# Reading a minibinder interface on a CBS domain protein

The binder covers a largely helical surface on its target, a CBS domain-containing protein from Streptomycetaceae. Alanine, valine and isoleucine side chains form a nonpolar patch there, with charged residues around it.

Target sequence: MTTDVVTVEPYTSLTAVAACMREADVGCVLVISDDALHGLVTDRDIAVRVIAEGLIAGSITALEAASGDLVTVTPDTSLCEASTLMRDHALRRLPVVDEGRIVGLLSLGDIASTPHAQEVLIALNNAPANH

Starting minibinder, 88 residues: SNAFEKEVDAWLEENRPALLAIFEETKGEPDGDGIVKLLMQIALLLIEIEELKAEGTYDEEAKAKLRAKFEKIKKDAAEIIKAWKAKQ

Predicted complex (target, then binder):
């Protein structure tokens, strides 16, 4: 689990988000305002919106670019449960929330030791982009 | 003065269909990360151009650095497209 999570405000432009990812060397940022989690933006989200959809990055906010359904876990969520959530929702990353506060980010790599990691990877690779 | 930007735009318009076809065909494959990384590098190039223009720092030195990035992108794209066509 990564506890040094990079965050941006909802109205941050995608241009600024991409710069933030480049500077911090991360593939994902959380969209947070007043300690409320609104979603996350991935490098796949940026690639799809700018290249595939032809959108101008300066005209789009982090909130508008954020991935679909917001699925989170708690520190008490087992790796097996987290694996199931990643598989069922086709997500590579899950924010970790403890009593309304973001405490970390759980990734597919963090669950690699589980018996279901391969099944999650297969499901993710067959899902629509941006997860 | 805008010749570089026109060159980038023209290259992208010419190559976008092949790059997107590769992206769509490799979504479910273990080795699909290469095309995503390439698409992200293209997006970052376009974004960096926007940033430098907005800051007023889009001078000939900046363009030379961006051209080096663009030339690498073109080489990487050519390799990916070539490999994809060989599979067809």
């Amino acid at each position: 689990m990564t506890t040094d999570v990079v965050t941006v405000e909802p109205y941050t432009s995608l241009t600024a988000v991409a710069a933030c990812m480049r500077e911090a060397d991360v593939g994902c940022v959380l969209v947070i305002s007043d300690d409320a989690l609104h979603g996350l933006v991935t490098d796949r989200d940026i690639a799809v919106r700018v290249i595939a959809e032809g959108l101008i990055a300066g005209s789009i906010t982090a909130l508008e670019a954020a991935s679909g359904d917001l699925v989170t876990v708690t520190p008490d969520t087992s790796l097996c449960e987290a694996s199931t959530l990643m598989r069922d929702h086709a997500l590579r990353r899950l924010p970790v929330v403890d009593e309304g506060r973001i405490v970390g980010l759980l990734s597919l790599g963090d669950i690699a030791s589980t018996p279901h990691a391969q099944e999650v990877l297969i499901a993710l690779n067959n899902a629509p982009a941006n997860h | 003065s805008n010749a570089f930007e026109k060159e980038v735009d023209a290259w992208l318009e010419e190559n976008r269909p092949a790059l997107l076809a590769i992206f769509e065909e490799t979504k479910g494959e273990p080795d699909g990360d290469g095309i995503v990384k390439l698409l992200m590098q293209i997006a970052l190039l376009l974004i960096e151009i926007e940033e430098l223009k907005a800051e007023g720092t889009y001078d000939e030195e900046a363009k030379a650095k961006l051209r080096a990035k663009f030339e690498k992108i073109k080489k990487d794209a050519a390799e990916i497209i070539k490999a994809w066509k060989a599979k067809q």

All structures and binding outcomes here are computed, and none is measured. Target residues are always labelled "target"; the rest belong to the binder.

At the start, the binder's first helix brings R16, L20 and F23 to the stretch from target V48 to target A52. Its second helix lays V36, L39, M40, I42 and A43 along the same target helix, while I47 and E51 reach target T15. Each round alters the template, meaning the best design so far.

## The second helix beside target R22

In round 1, G32D+L44Y is predicted to enhance affinity greatly over the starting design. L44 only grazes target A18 and R22, whereas Y44 rests against target R22, plausibly because an aromatic ring offers arginine a broad, flat surface. Loop position 32 has no steady contact before or after, but K27 gains hydrogen bonds to target R92 and N125. Neither substitution can be credited alone, and both enter the template.

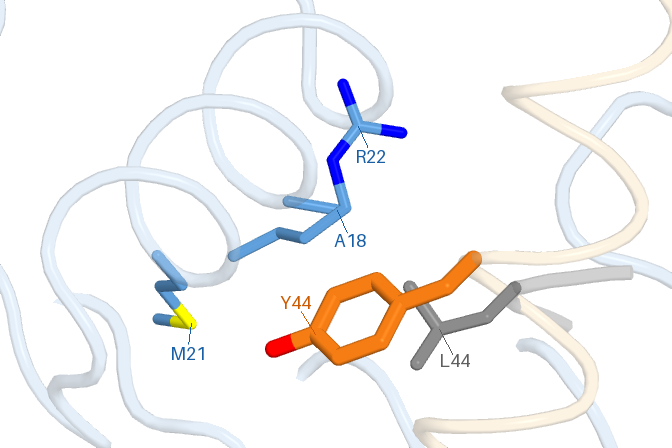
L44Y beside target A18, M21 and R22, with the old side chain gray, the new one orange and target residues blue. Dashes in these pictures mark polar contacts in a single prediction; the discussion ignores those that don't recur across predictions.

In round 2, Y44A+E51Y sharply weakens predicted binding. Both the ring contact and the E51 salt bridge to target R22 disappear, and neither replacement finds a steady partner. The binder shifts, suggesting that this arginine helps hold it in register.

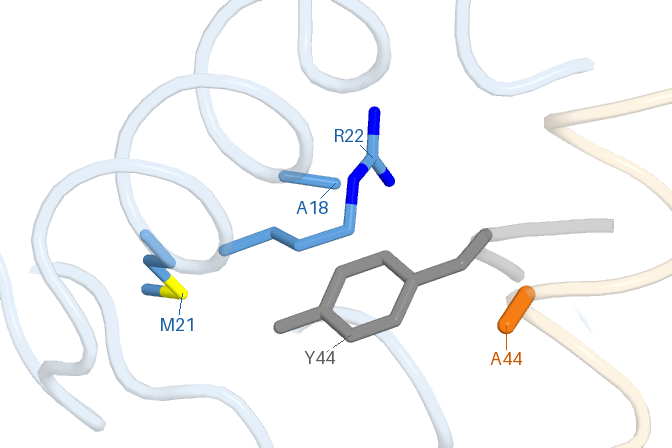
Y44A beside target A18, M21 and R22.

## The central target helix and its flanks

In round 3's R16V+G28L variant, the modelled interaction is weakened. Valine still touches target I51 but cannot supply arginine's hydrogen bond to that residue's backbone. In the loop, L28 meets target R92, L124 and N125 more closely than glycine does, while K27 loses its bond to target N125. Added contact need not mean a better design.

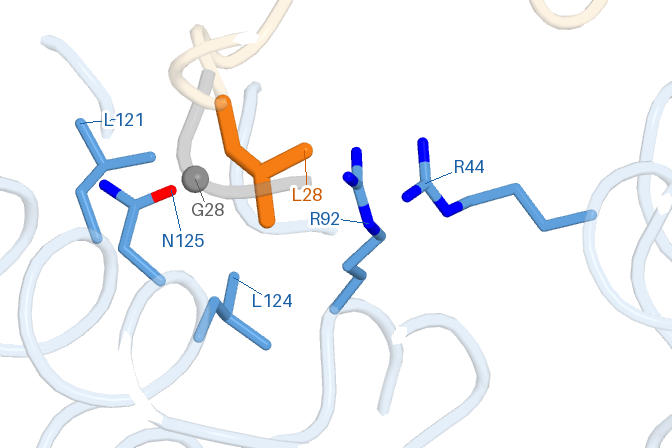
G28L among target R44, R92, L121, L124 and N125.

Adding V36R+Y44R in round 4 is expected to make binding much weaker. In the template, V36 lies against target D43 and R44, and Y44 against target R22. The variant cannot be placed reliably, so its contacts are unknown, but putting positive charges beside target arginines probably causes repulsion.

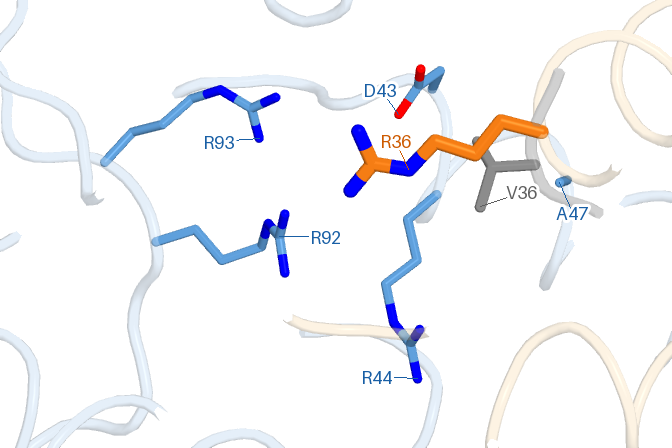
V36R with target D43, R44, A47, R92 and R93.

Round 5's variant, R16Q+F23L, has a predicted affinity similar to the template's. Glutamine preserves the hydrogen bond to the backbone of target I51. L23 gives up phenylalanine's contacts with target A47 and A129, keeps target V48 and I51, and bonds through its backbone to target R44. The main roles seem to be covered, but the pair is not carried forward.

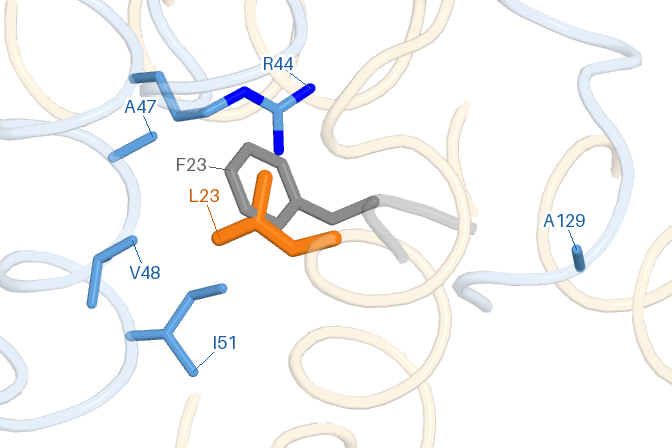
F23L with target R44, A47, V48, I51 and A129.

In round 6, R16Y+G28N is predicted to reduce affinity greatly compared with the template. Y16 retains both the hydrogen bond and the packing at target I51, and N28 settles against target N125, which glycine only skims. K27 loses touch with target A129, but the contacts do not explain so large a drop.

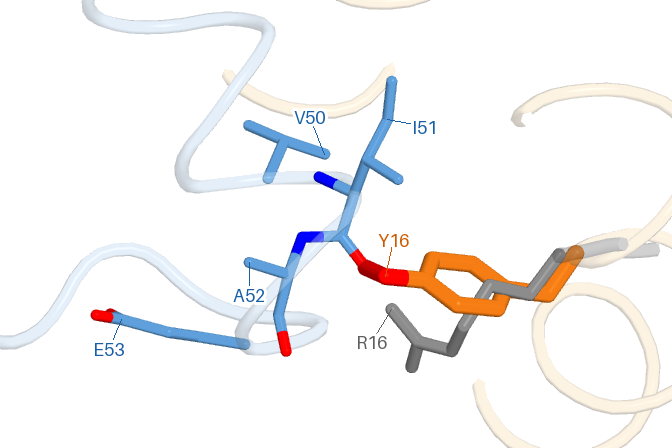
R16Y beside target V50, I51, A52 and E53.

## Between target R22 and target I51

In round 7, T26Q+Y44D weakens computed binding. Position 26 goes from faint contact with target R44 and R92 to no steady contact. D44 forms a salt bridge with target R22, yet R16 and L20 no longer nestle against target I51. A matching charge may be a poor trade for the ring's surface.

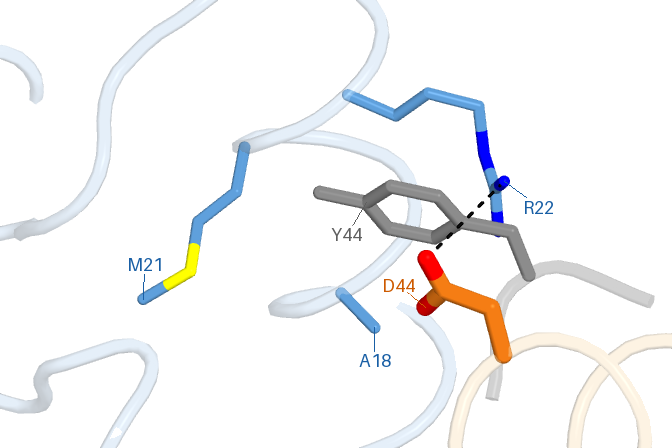
Y44D beside target A18, M21 and R22.

In round 8's R16L+Y44E variant, the predicted interaction is greatly weakened. No dependable arrangement of the complex emerges. Leucine cannot make the side-chain hydrogen bond to target I51, and glutamate removes the ring from target R22, so separate attachment points may be loosening together.

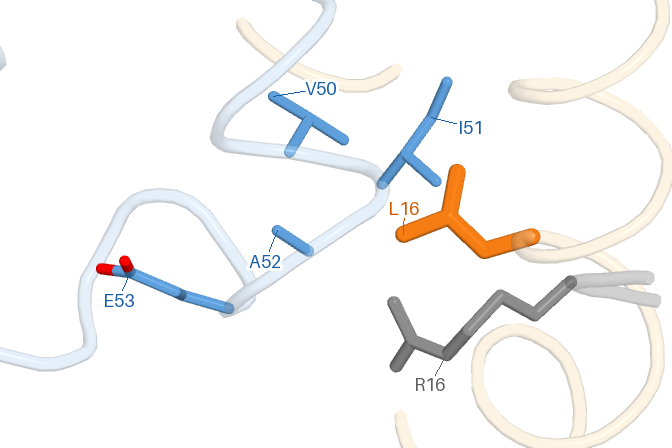
R16L, with the variant laid onto the template's pose, beside target V50, I51, A52 and E53.

Adding V36L+Y44Q in round 9 is expected to make binding weaker. L36 keeps valine's contact with target R44 but loses target D43. Q44 hydrogen-bonds to target R22 and the backbone of target A18. These bonds apparently fail to offset losses elsewhere, including the packing of R16 and L20 against target I51 and the bond from K27 to target R92.

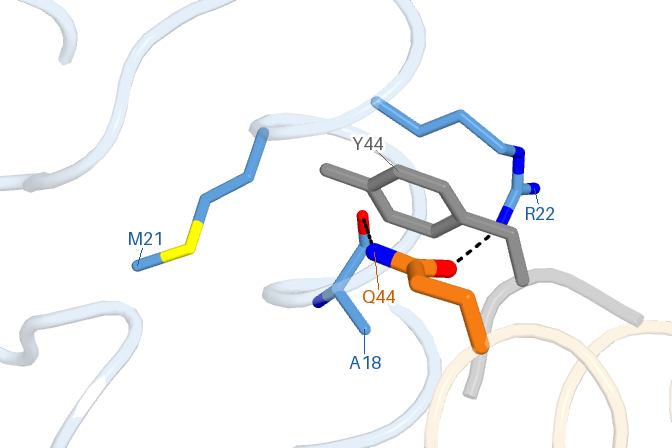
Y44Q beside target A18, M21 and R22.

Round 10's variant, L20Y+Y44E, has lower predicted affinity than the template. Position 20 still meets target I51 and position 44 still meets target R22, but the E51 salt bridge is lost, perhaps because neighbouring glutamates repel. Round 8 shares Y44E and fares worse, which suggests that R16L costs more than L20Y in this setting.

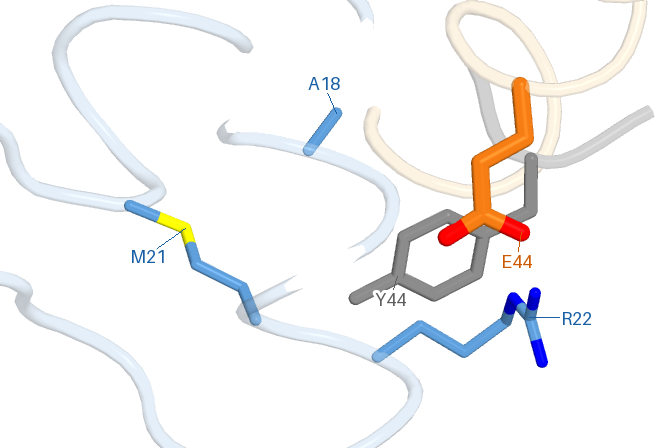
Y44E beside target A18, M21 and R22.

In round 11, L20K+E25A is predicted to enhance affinity compared with the template. K20 leans on target I51 as leucine does, presumably through the nonpolar stem of its side chain. Position 25 has no steady target contact in either form. The contacts leave the gain unexplained, though a more positive binder might suit this acidic target. Both substitutions join the template.

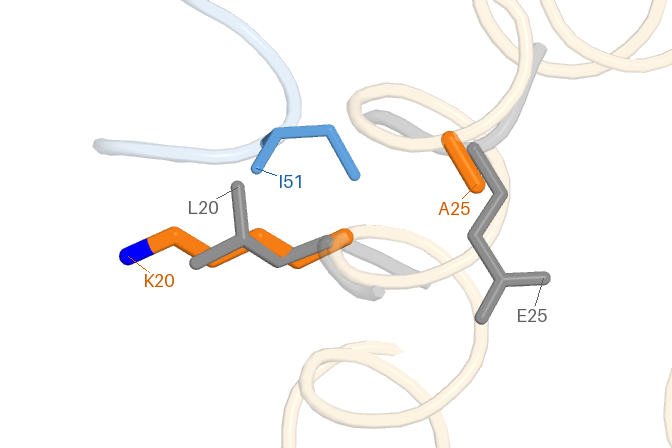
L20K+E25A shown with target I51.

## The nonpolar patch and target T15

In round 12, R16E+L39A severely weakens predicted binding. Charged glutamate cannot donate a hydrogen bond to the backbone of target I51, and it sits near the like charge of target E53. A39 still reaches target A47 and I51, though it probably buries less surface than leucine. K27 also loses its bonds to target R92 and N125.

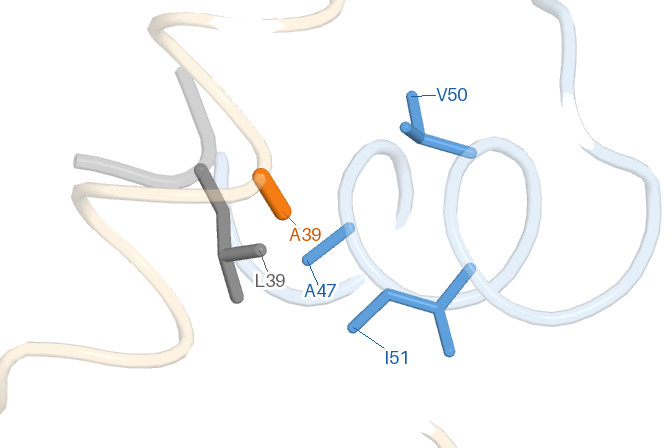
L39A beside target A47, V50 and I51.

In round 13's L12Q+I47N variant, the modelled interaction is much weakened. Q12 makes closer contact with target G54 than leucine does, but N47 only brushes target T15, where isoleucine sits snugly. Losing that nonpolar fit may matter, as may the lost contacts of F23 with target A47 and E29 with target R92.

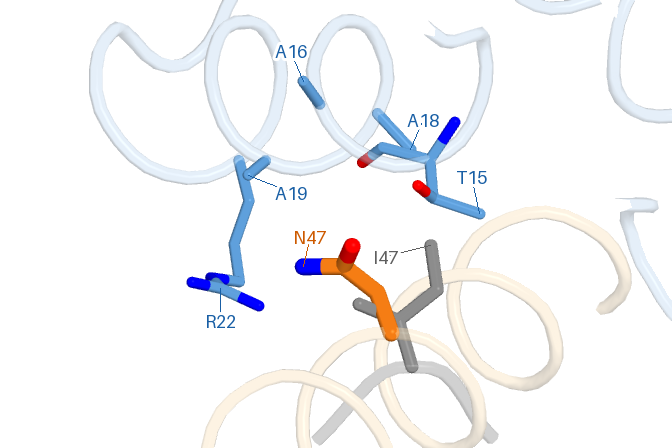
I47N with target T15, A16, A18, A19 and R22.

## The binder's loop and the helices on either side

Adding K27F+E29D in round 14 is expected to make binding weaker. K27 hydrogen-bonds to the backbones of target N125 and A127, lies against target A129 and bonds through its own backbone to target R92. F27 merely grazes target R44, and D29 loses the backbone bond that E29 makes to target R92. A ring with no donor group seems ill suited to this polar edge.

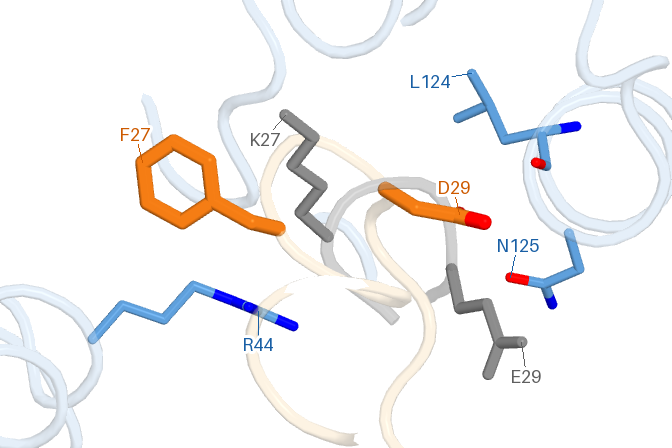
K27F+E29D, with the old binder laid onto the new pose, near target R44, L124 and N125.

Round 15's variant, R16V+M40N, has far lower predicted affinity than the template. Valine again forfeits the hydrogen bond to target I51. N40 keeps methionine's neighbours, target D43 and I46, and adds a bond to the backbone of target D43, while the loop loses contacts. Burying a polar amide beside isoleucine may be costly, although the pairing prevents a firm attribution.

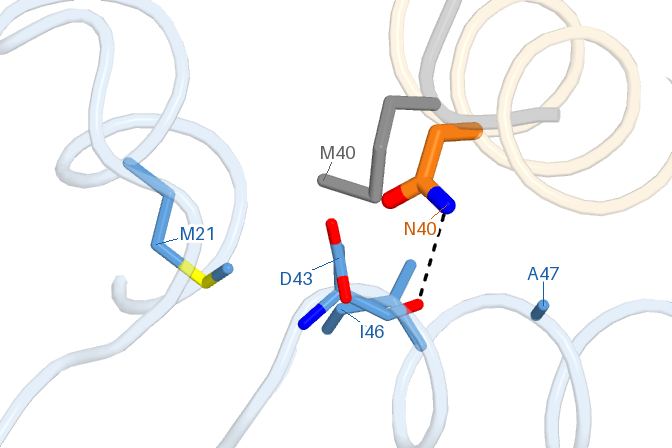
M40N with target M21, D43, I46 and A47.

In round 16, F23L+Y44L is predicted to reduce affinity relative to the template. L23 stays against target A47 and V48 but trades target A129 for target R44. L44 touches target A18 and R22, and the E51 salt bridge disappears. Since F23L is tolerated alongside R16Q in round 5, losing tyrosine is the likelier cause, though the templates differ.

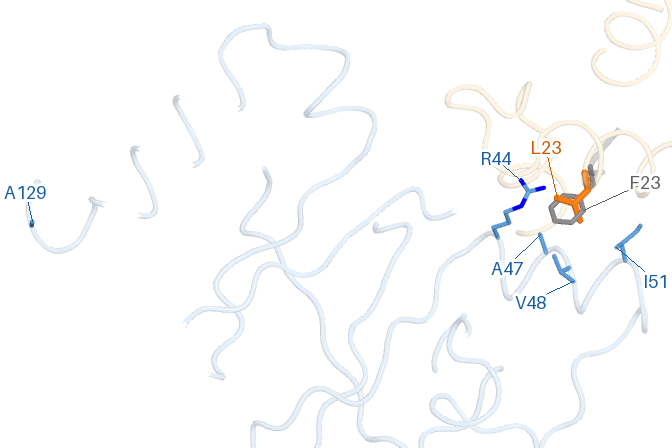
F23L with target R44, A47, V48, I51 and A129.

In round 17, G28F+Y44V greatly weakens computed binding. F28 engages target R92 and L124, which glycine scarcely reaches, but K27 loses its bonds to target N125 and A127. A large side chain may distort the loop. Meanwhile the short V44 gives up target R22 and only skims target A18.

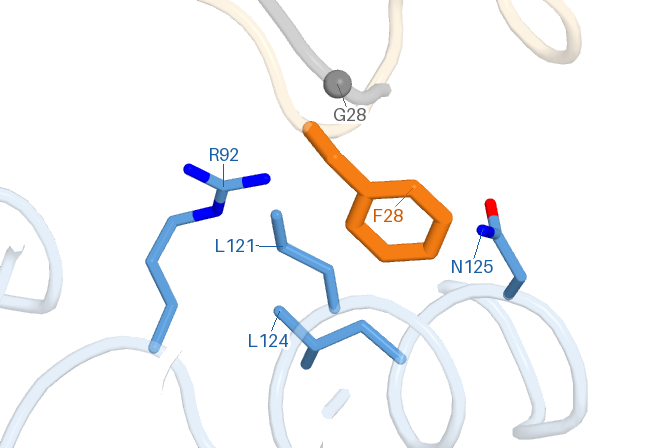
G28F, with the old binder laid onto the new pose, near target R92, L121, L124 and N125.

In round 18's R16H+A43P variant, the predicted interaction is weakened. Histidine keeps the hydrogen bond to target I51, and P43 presses against target V50 and I56 where alanine makes only light contact. However, I42 and L46 lose touch with target V50 and G54, respectively. Proline lacks a backbone NH and may disturb the second helix.

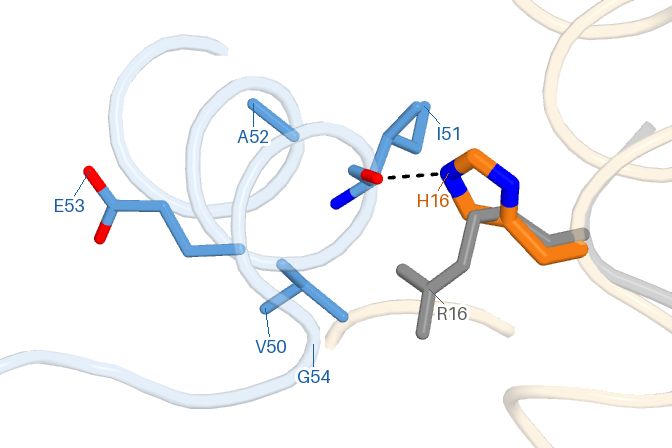
R16H beside target V50, I51, A52, E53 and G54.

## The whole interface

The best design is the round 11 template, which carries L20K+E25A+G32D+L44Y and is predicted to bind far better than the start, with a confidently modelled interface.

Final sequence: SNAFEKEVDAWLEENRPALKAIFEATKGEPDDDGIVKLLMQIAYLLIEIEELKAEGTYDEEAKAKLRAKFEKIKKDAAEIIKAWKAKQ

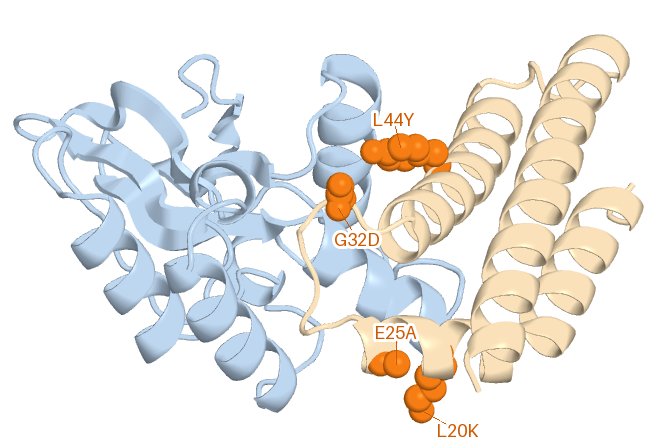
The final complex, with the target pale blue, the binder pale orange and the side chains of L20K+E25A+G32D+L44Y as orange spheres.

Because every round pairs substitutions, preferences at single positions remain inferences. The predictions favor a nonpolar centre, with F23, V36, L39, M40 and I42 covering the helix from target D43 to target I51, and I47 against target T15. Leucine may also serve at position 23. Beside target R22, they favor tyrosine at 44 for packing and glutamate at 51 for a salt bridge. Every variant that replaces Y44 falls behind its template, even those making new polar bonds.

At target I51, they favor a long, flexible hydrogen-bond donor at position 16, either arginine or possibly glutamine. The tyrosine and histidine variants show that keeping this bond guarantees nothing. Lysine at 20 is favored in company with alanine at 25. In the loop, the preference is for lysine at 27 to reach the target backbone, glycine at 28, and E29 with its backbone bond to target R92. Acidic D31 and D33 pair with target R92 and R44, respectively, though neither is varied here.

The predictions argue against arginines at 36 and 44 together, nonpolar or acidic residues at 16, small or polar replacements at 39, 40 and 47, added bulk at 28, and proline within the second helix.